Reading side-chain swaps in a minibinder against a MIP18 family-like protein

The surface this binder covers consists of a proline-rich loop, the start of a helix and a neighboring strand. It is largely nonpolar, with exposed backbone groups and an arginine at one edge. It belongs to a MIP18 family-like domain-containing protein from Planctomycetaceae.

Target sequence: MSSDLPTLPDVPCPVPATPEPAAAAEAPAEPKTYDGPPPDETAMIEALKEVIDPELMINIVDLGLVYTITLDERQVHVDMTLTSPACPAGPQIVQQSKMALERLGGIEKANIRLVMSPPWSPARMTDEARDILGIF

Starting minibinder, 68 residues: PPHTVRGALEYLYAFYDYFESLEEFAEFAVMVVRESLPYDSERYRVIRELGKRYGEELLRILLRVYNQ

A model of the two together, with the target as the first chain:
Amino acid sequence: MSSDLPTLPDVPCPVPATPEPAAAAEAPAEPKTYDGPPPDETAMIEALKEVIDPELMINIVDLGLVYTITLDERQVHVDMTLTSPACPAGPQIVQQSKMALERLGGIEKANIRLVMSPPWSPARMTDEARDILGIF
Amino acid sequence: PPHTVRGALEYLYAFYDYFESLEEFAEFAVMVVRESLPYDSERYRVIRELGKRYGEELLRILLRVYNQ
């Protein structure tokens, strides 16, 4: 019996084994902990600018696809549209919008609502986005 | 845009949860099938499969919207 303990090849993470659940008397009634205040509208708009229409290579805010953003407590509600109903990027856009908002601190859930009325038009784009696409 | 019955179905399934009502989803679905599929037989196949998946109320709305 040469060795009592096998040698581990990995460098173990220095996690202290502290058996101190003395603060466990606190009720875990908190549904979610939030660091700091909820995001303002500017932060939510900037998060949505991370979402790029892969056909046009322009973000969905500059395309004018975002109609409304509201925050109720820690839930974001977005009404958005597509440039056309059969837009091939549509599923990606709605999913990425939800994920981008939910990555913000202070957000419990993002609720995306797709709306077809009023219909999107090029007039909703920023001047910069129209210049990039050559639309006047 | 999708070019097959299966393609149109998969596209529409991805959007089902993003509409507030069956009426709004049905109006969207009819626009999608009209833009994507050239034949009524294909469009009706998508409509029937949506009805099988989501229920008879949606099927009735789809047929009403499509036939207007």
């Amino acid at each position: 019996m040469s060795s009592d303990l096998p040698t581990l090849p990995d460098v173990p993470c220095p996690v202290p084994a502290t058996p101190e659940p003395a603060a466990a008397a606190e009720a875990p009634a908190e549904p979610k902990t939030y660091d700091g205040p909820p995001p303002d509208e500017t932060a939510m708009i900037e998060a949505l600018k991370e979402v790029i229409d892969p056909e046009l290579m322009i973000n969905i805010v500059d395309l004018g696809l975002v109609y409304t953003i509201t925050l109720d407590e820690r839930q974001v509600h977005v009404d958005m549209t597509l440039t056309s109903p059969a837009c091939p990027a549509g599923p990606q856009i709605v999913q990425q919008s939800k994920m981008a908002l939910e990555r913000l601190g202070g957000i419990e859930k993002a609720n995306i609502r797709l709306v077809m009325s009023p219909p999107w038009s090029p007039a909703r784009m920023t001047d910069e986005a129209r210049d990039i696409l050559g639309i006047f | 845009p999708p070019h097959t019955v299966r393609g149109a179905l998969e596209y529409l399934y991805a959007f089902y949860d993003y509409f507030e009502s069956l009426e709004e989803f049905a109006e969207f679905a009819v626009m999608v099938v009209r833009e994507s599929l050239p034949y009524d037989s294909e469009r009706y196949r998508v409509i029937r499969e949506l009805g099988k998946r989501y229920g008879e109320e949606l099927l009735r709305i789809l047929l009403r919207v499509y036939n207007q």

Every structure and outcome here is computed, and none comes from a binding measurement. Each mutant is compared with the parent sequence, meaning the best design so far. All swaps are in the binder.

What does p.Pro1Val + p.Phe28Leu do? It comes out behind in the prediction. Binder Pro1 only grazes the target, while Phe28, in helix 2, rests against target Pro85 and Met116. The mutant cannot be placed reliably, so it is only an inference that the smaller leucine covers this patch less well.

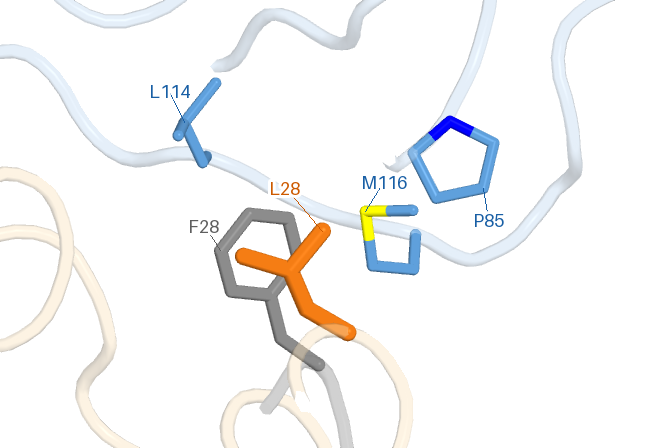
The p.Phe28Leu swap, with the old side chain gray, the new one orange, and target Pro85, Leu114 and Met116 blue. Dashes in these pictures mark polar contacts in a single prediction; a bond that most other predictions lack is treated as absent in the text.

How does p.Tyr18Phe + p.Phe19Leu fare? This is a poorer predicted binder, with no dependable pose. In the parent's loop, Tyr18 touches target Val94 and Ile112 and shares a backbone hydrogen bond with target Leu114, which binder Phe19 also contacts. Losing either the hydroxyl at 18 or the ring at 19 could be responsible.

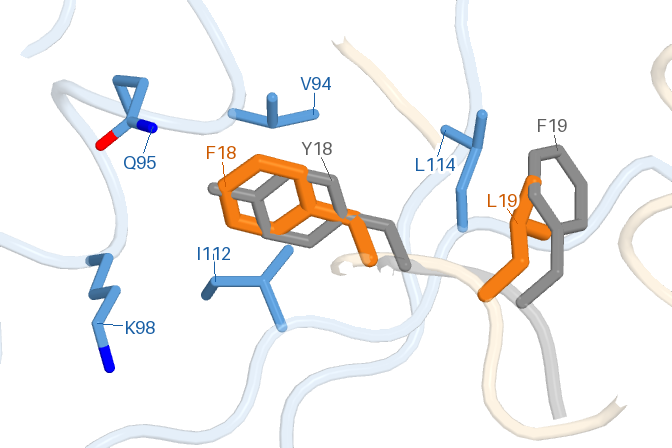
The p.Tyr18Phe + p.Phe19Leu swaps near target Val94, Ile112 and Leu114.

What about p.Tyr11Trp + p.Glu20Asp? The prediction puts it behind. Binder Tyr11, in helix 1, hydrogen-bonds to the backbone of target Pro85 and Cys87, and binder Glu20, in the loop, forms a salt bridge with target Arg113. Tryptophan lacks the hydroxyl and aspartate has less reach, but the mutant's placement is too uncertain to show which matters.

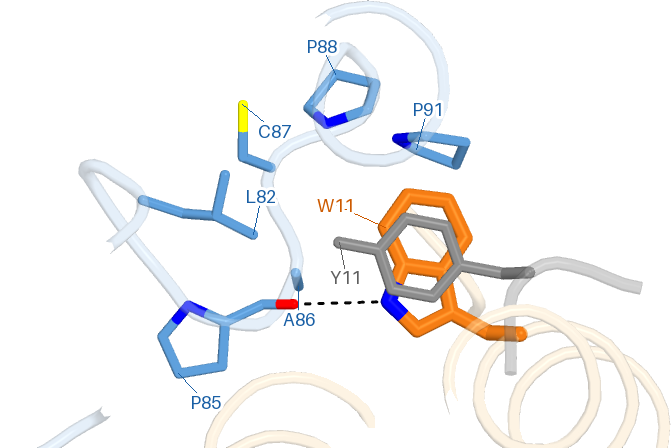
The p.Tyr11Trp swap beside target Pro85, Cys87 and Pro91.

What follows from p.Ala14Gly + p.Phe28Tyr? The result is a poorer predicted binder whose position is unresolved. Binder Ala14 has no steady target contact, though glycine may loosen helix 1. Tyrosine at 28 brings a polar hydroxyl toward nonpolar target Pro85 and Met116, another possible cost.

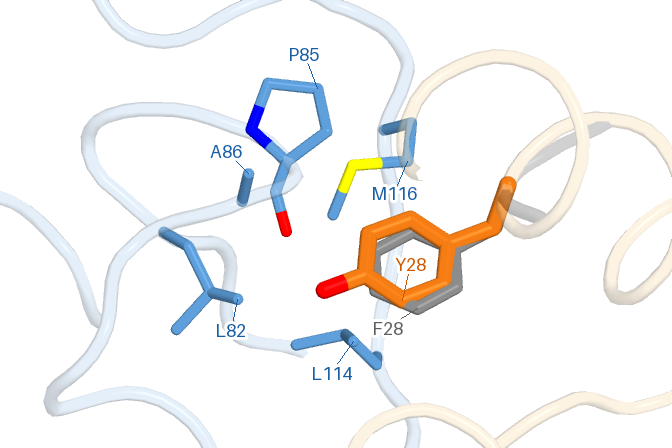
The p.Phe28Tyr swap laid onto the parent's pose, near target Pro85 and Met116.

Where does p.Pro1Thr + p.Leu62Ala land? It comes out ahead in the prediction and becomes the parent sequence. Binder Thr1 only brushes target Pro88, much as proline does, and position 62, in helix 4, has no steady target contact before or after. These contacts do not explain the gain.

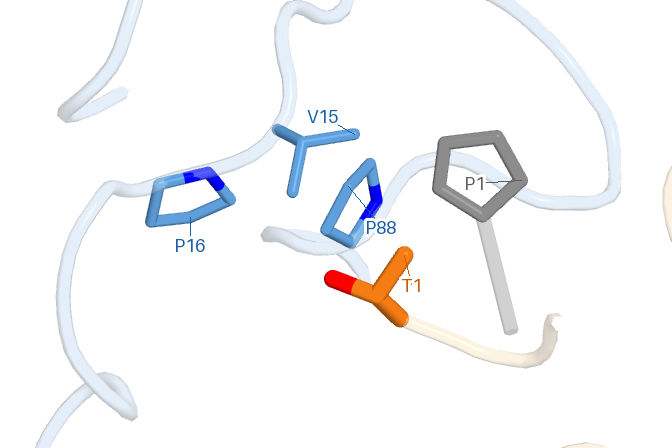
The p.Pro1Thr swap near target Val15, Pro16 and Pro88, with the old binder laid onto the new pose.

How does p.Phe15His + p.Met31Val compare? It is a far poorer predicted binder and has no reliable pose. The parent's Phe15, in helix 1, sits among target Leu82, Gly90, Pro91, Val94 and Leu114, while its Met31, in helix 2, meets target Pro85 and Met116. Histidine may be too polar for its site, and valine too short.

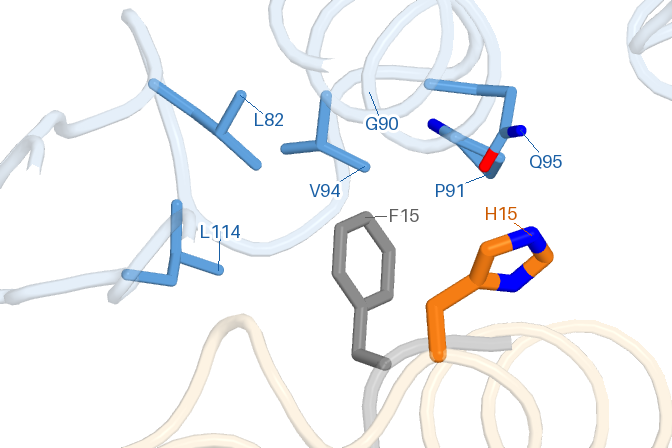
The p.Phe15His swap laid onto the parent's pose, among target Leu82, Pro91, Val94 and Leu114.

What happens with p.Leu22Pro + p.Glu35Met? This mutant falls behind in the prediction. Binder Glu35, in helix 2, hydrogen-bonds to target Ser84 and the Ala86 backbone. Methionine trades those bonds for nonpolar contact with Pro85 and Ala86, and binder Thr1 also reaches Ala86. Position 22 stays off the interface, though proline could affect helix 2, so neither swap can be singled out.

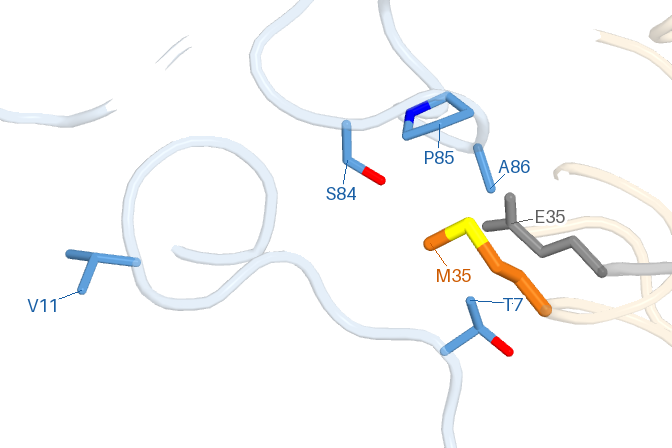
The p.Glu35Met swap beside target Ser84, Pro85 and Ala86.

And p.Phe15Trp + p.Tyr18Glu? It comes out far behind in the prediction, without a trustworthy placement. Tryptophan may crowd the hollow that holds binder Phe15, while glutamate puts a charge where binder Tyr18 covers nonpolar target Val94 and Ile112.

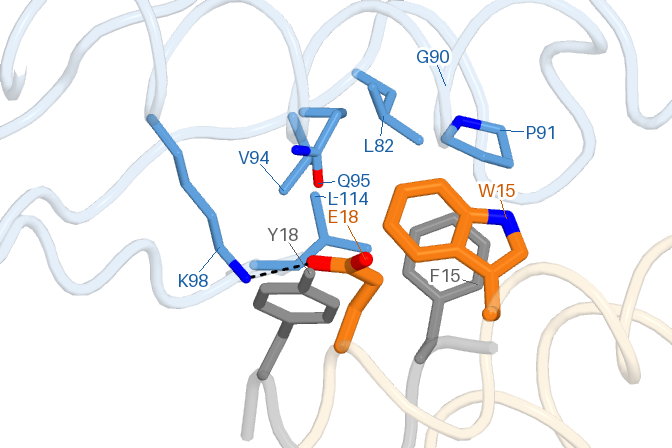
The p.Phe15Trp + p.Tyr18Glu swaps near target Pro91, Val94 and Leu114.

What is the effect of p.Thr1Leu + p.Phe28Met? It gives a far poorer predicted binder. The parent's Thr1 hardly meets the target, whereas its Phe28 lies against target Pro85, Leu114 and Met116. A flexible methionine may replace a flat ring poorly, although no clear pose emerges to confirm this.

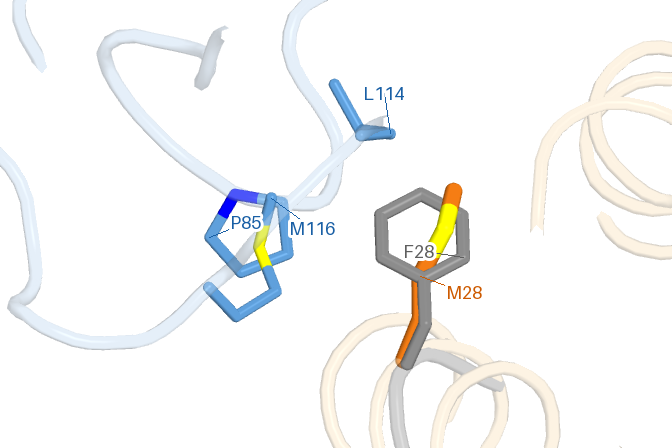
The p.Phe28Met swap laid onto the parent's pose, near target Pro85, Leu114 and Met116.

How does p.Phe28Leu + p.Met31Asp turn out? The prediction places it far behind and cannot settle its position. Both original binder residues cover target Pro85 and Met116. Shrinking one and charging the other probably undermines that shared hydrophobic contact.

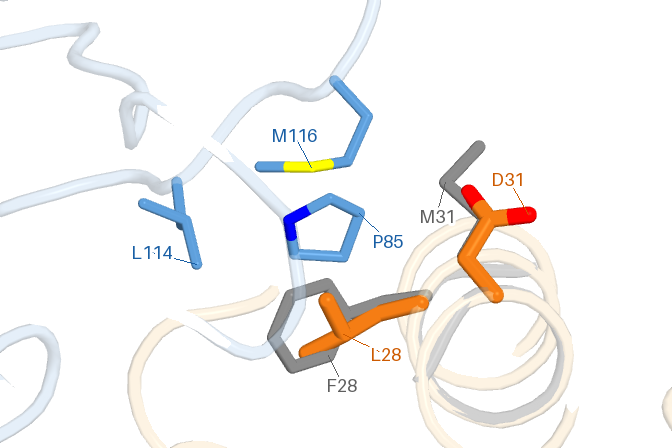
The p.Phe28Leu + p.Met31Asp swaps laid onto the parent's pose, near target Pro85 and Met116.

What comes of p.Tyr11His + p.Ala14Leu? It is about level in the prediction, and the parent sequence stays. Binder His11 keeps the hydrogen bond to the target Pro85 backbone but loses contact with target Cys87 and Pro91. Binder Leu14 touches Pro91, as the parent's alanine does. New contacts from binder Pro2 to target Ala86 and binder Tyr18 to target Leu114 may offset the losses.

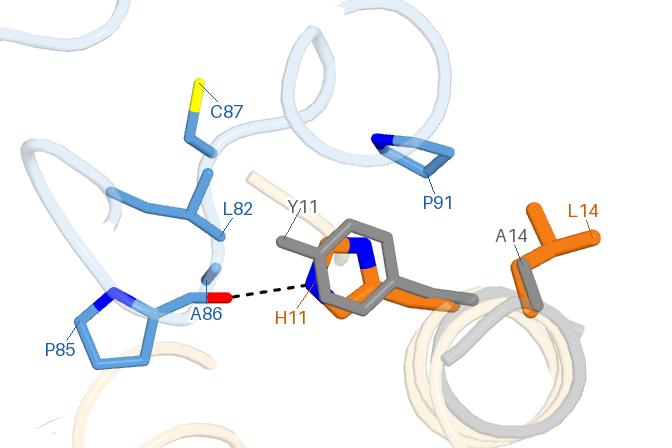
The p.Tyr11His + p.Ala14Leu swaps beside target Pro85, Ala86, Cys87 and Pro91.

Where does p.Phe15Leu + p.Glu35Met stand? It is a far better predicted binder, and both swaps enter the parent sequence. Binder Leu15 keeps only Pro91 and Leu114 among phenylalanine's target partners. Binder Met35 gives up the hydrogen bonds and leans on target Pro85, while binder Tyr18 gains packing against Leu114. Leucine may let the surfaces settle together more comfortably, but the contacts alone do not explain so large a gain.

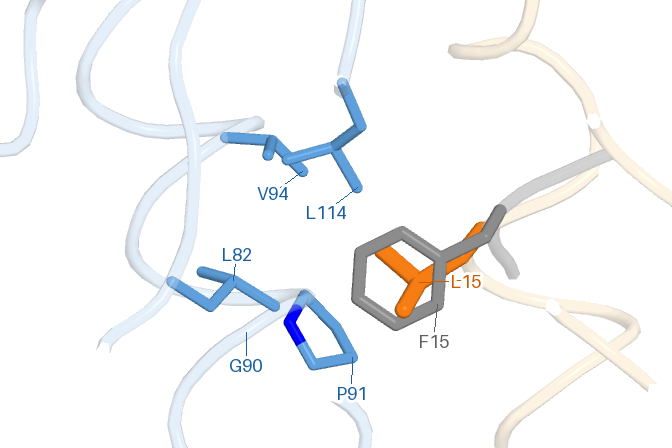
The p.Phe15Leu swap among target Leu82, Pro91, Val94 and Leu114.

What does p.Phe19Trp + p.Phe28Tyr bring? It ends up far behind in the prediction. Binder Trp19 adds contact with target Met116, and binder Tyr28 adds a hydrogen bond to the target Pro85 backbone. However, binder Tyr11 and Val32 both lose their packing against Pro85, suggesting that the larger side chains disturb their neighbors' fit.

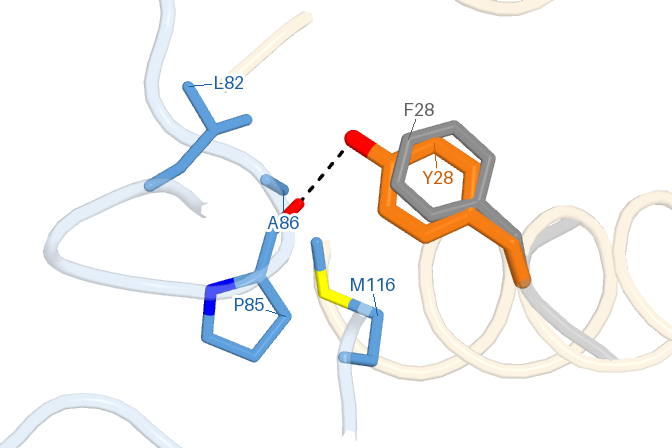
The p.Phe28Tyr swap near target Pro85 and Met116, with the old binder laid onto the new pose.

How about p.Leu15Ile + p.Phe28Asp? This is a far poorer predicted binder, with no credible pose. Aspartate would place a charge against target Pro85 and Met116. Isoleucine branches next to the backbone and may fit target Pro91 and Leu114 less well than leucine.

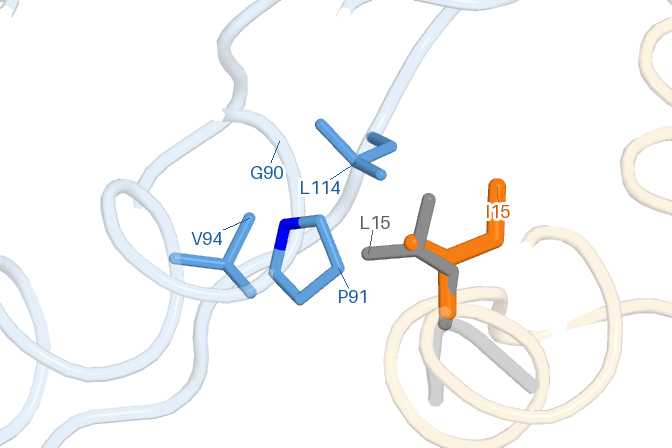
The p.Leu15Ile swap near target Pro91, Val94 and Leu114.

What results from p.Ser21Asn + p.Met35Glu? The mutant comes out ahead in the prediction and becomes the parent sequence. Binder position 21, in the loop, makes no steady target contact with either side chain. Binder Glu35 gives up methionine's contact with target Pro85 and regains the hydrogen bonds to target Ser84 and Ala86. These plausibly help, though the swap is not tested alone.

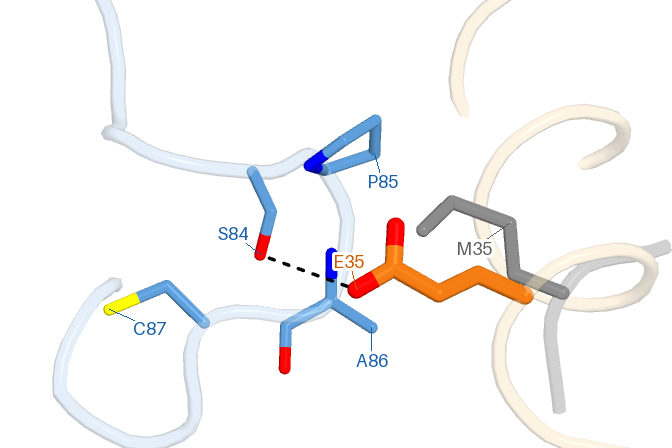
The p.Met35Glu swap beside target Ser84, Pro85 and Ala86.

How does p.Tyr18Leu + p.Glu35Leu perform? The prediction leaves it far behind. Binder Leu18 keeps the backbone bond to target Leu114 but no longer reaches target Ile112. Binder Leu35 touches target Pro85 and Ala86 without glutamate's hydrogen bonds. Binder Leu15 also loses target Val94, and binder Glu24 loses its salt bridge to target Arg113, suggesting a wider loosening.

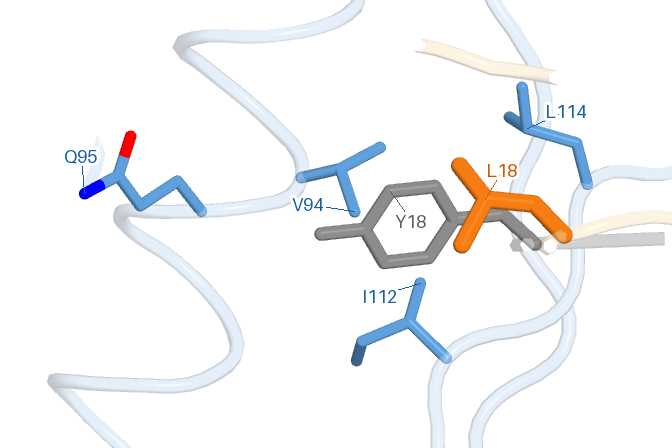
The p.Tyr18Leu swap near target Val94, Ile112 and Leu114.

What does p.Leu15Val + p.Phe28Tyr yield? It is a far poorer predicted binder. Binder Val15 retains target Pro91 and Leu114 but falls short of Val94. Binder Tyr28 again bonds to the target Pro85 backbone, and again binder Tyr11 and Val32 lose their packing there. Binder Glu35 also loses its bond to target Ser84. The added bond apparently cannot make up for these losses.

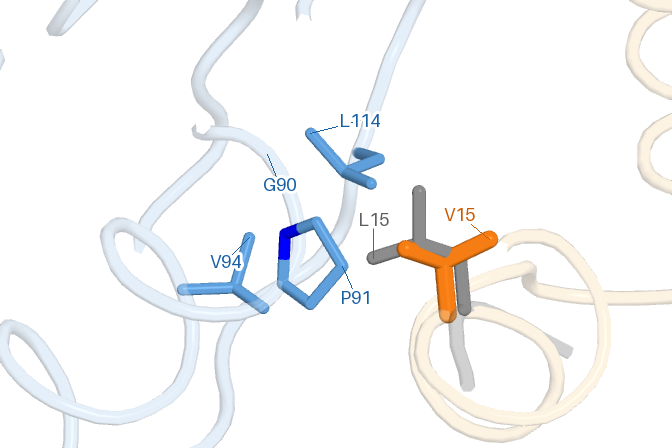
The p.Leu15Val swap near target Pro91, Val94 and Leu114.

The best design overall is p.Pro1Thr + p.Phe15Leu + p.Ser21Asn + p.Leu62Ala, with the original Glu35 restored. It is a far better predicted binder than the start, and its interface is modelled with confidence.

Final sequence: TPHTVRGALEYLYALYDYFENLEEFAEFAVMVVRESLPYDSERYRVIRELGKRYGEELLRIALRVYNQ

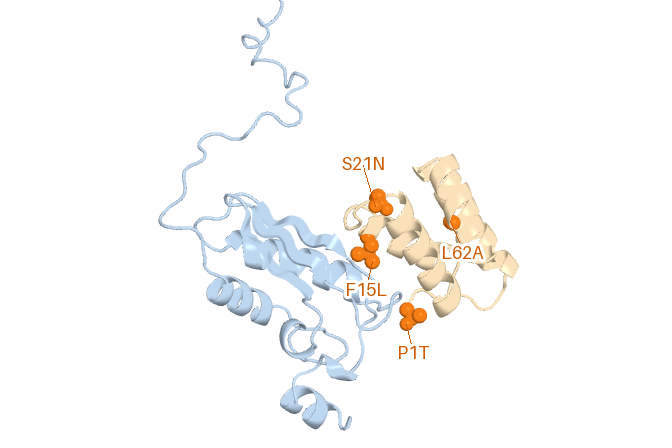
The final complex, with the target pale blue, the binder pale orange and side chains that differ from the start as orange spheres.

For this target, the predictions favor a closely fitted hydrophobic center. Binder Phe28, Met31 and Val32 together cover target Pro85 and Met116. Binder Leu15 meets target Pro91, Val94 and Leu114, and the aromatic binder residues Tyr18 and Phe19 lie along the target strand. Around the rim, they favor polar partners: binder Tyr11 and Glu35 hydrogen-bond to the target loop from Ser84 to Cys87, while binder Glu20 and Glu24 face target Arg113. Histidine is tolerated at 11, at least alongside leucine at 14.

Because the swaps come in pairs, the cautions for single positions are inferences. The predictions favor keeping phenylalanine at binder position 28, since every mutant replacing it falls behind. They also favor avoiding polar, very bulky or beta-branched side chains at 15, charges against the hydrophobic center, and extra hydrogen bonds that come at the expense of packing around target Pro85.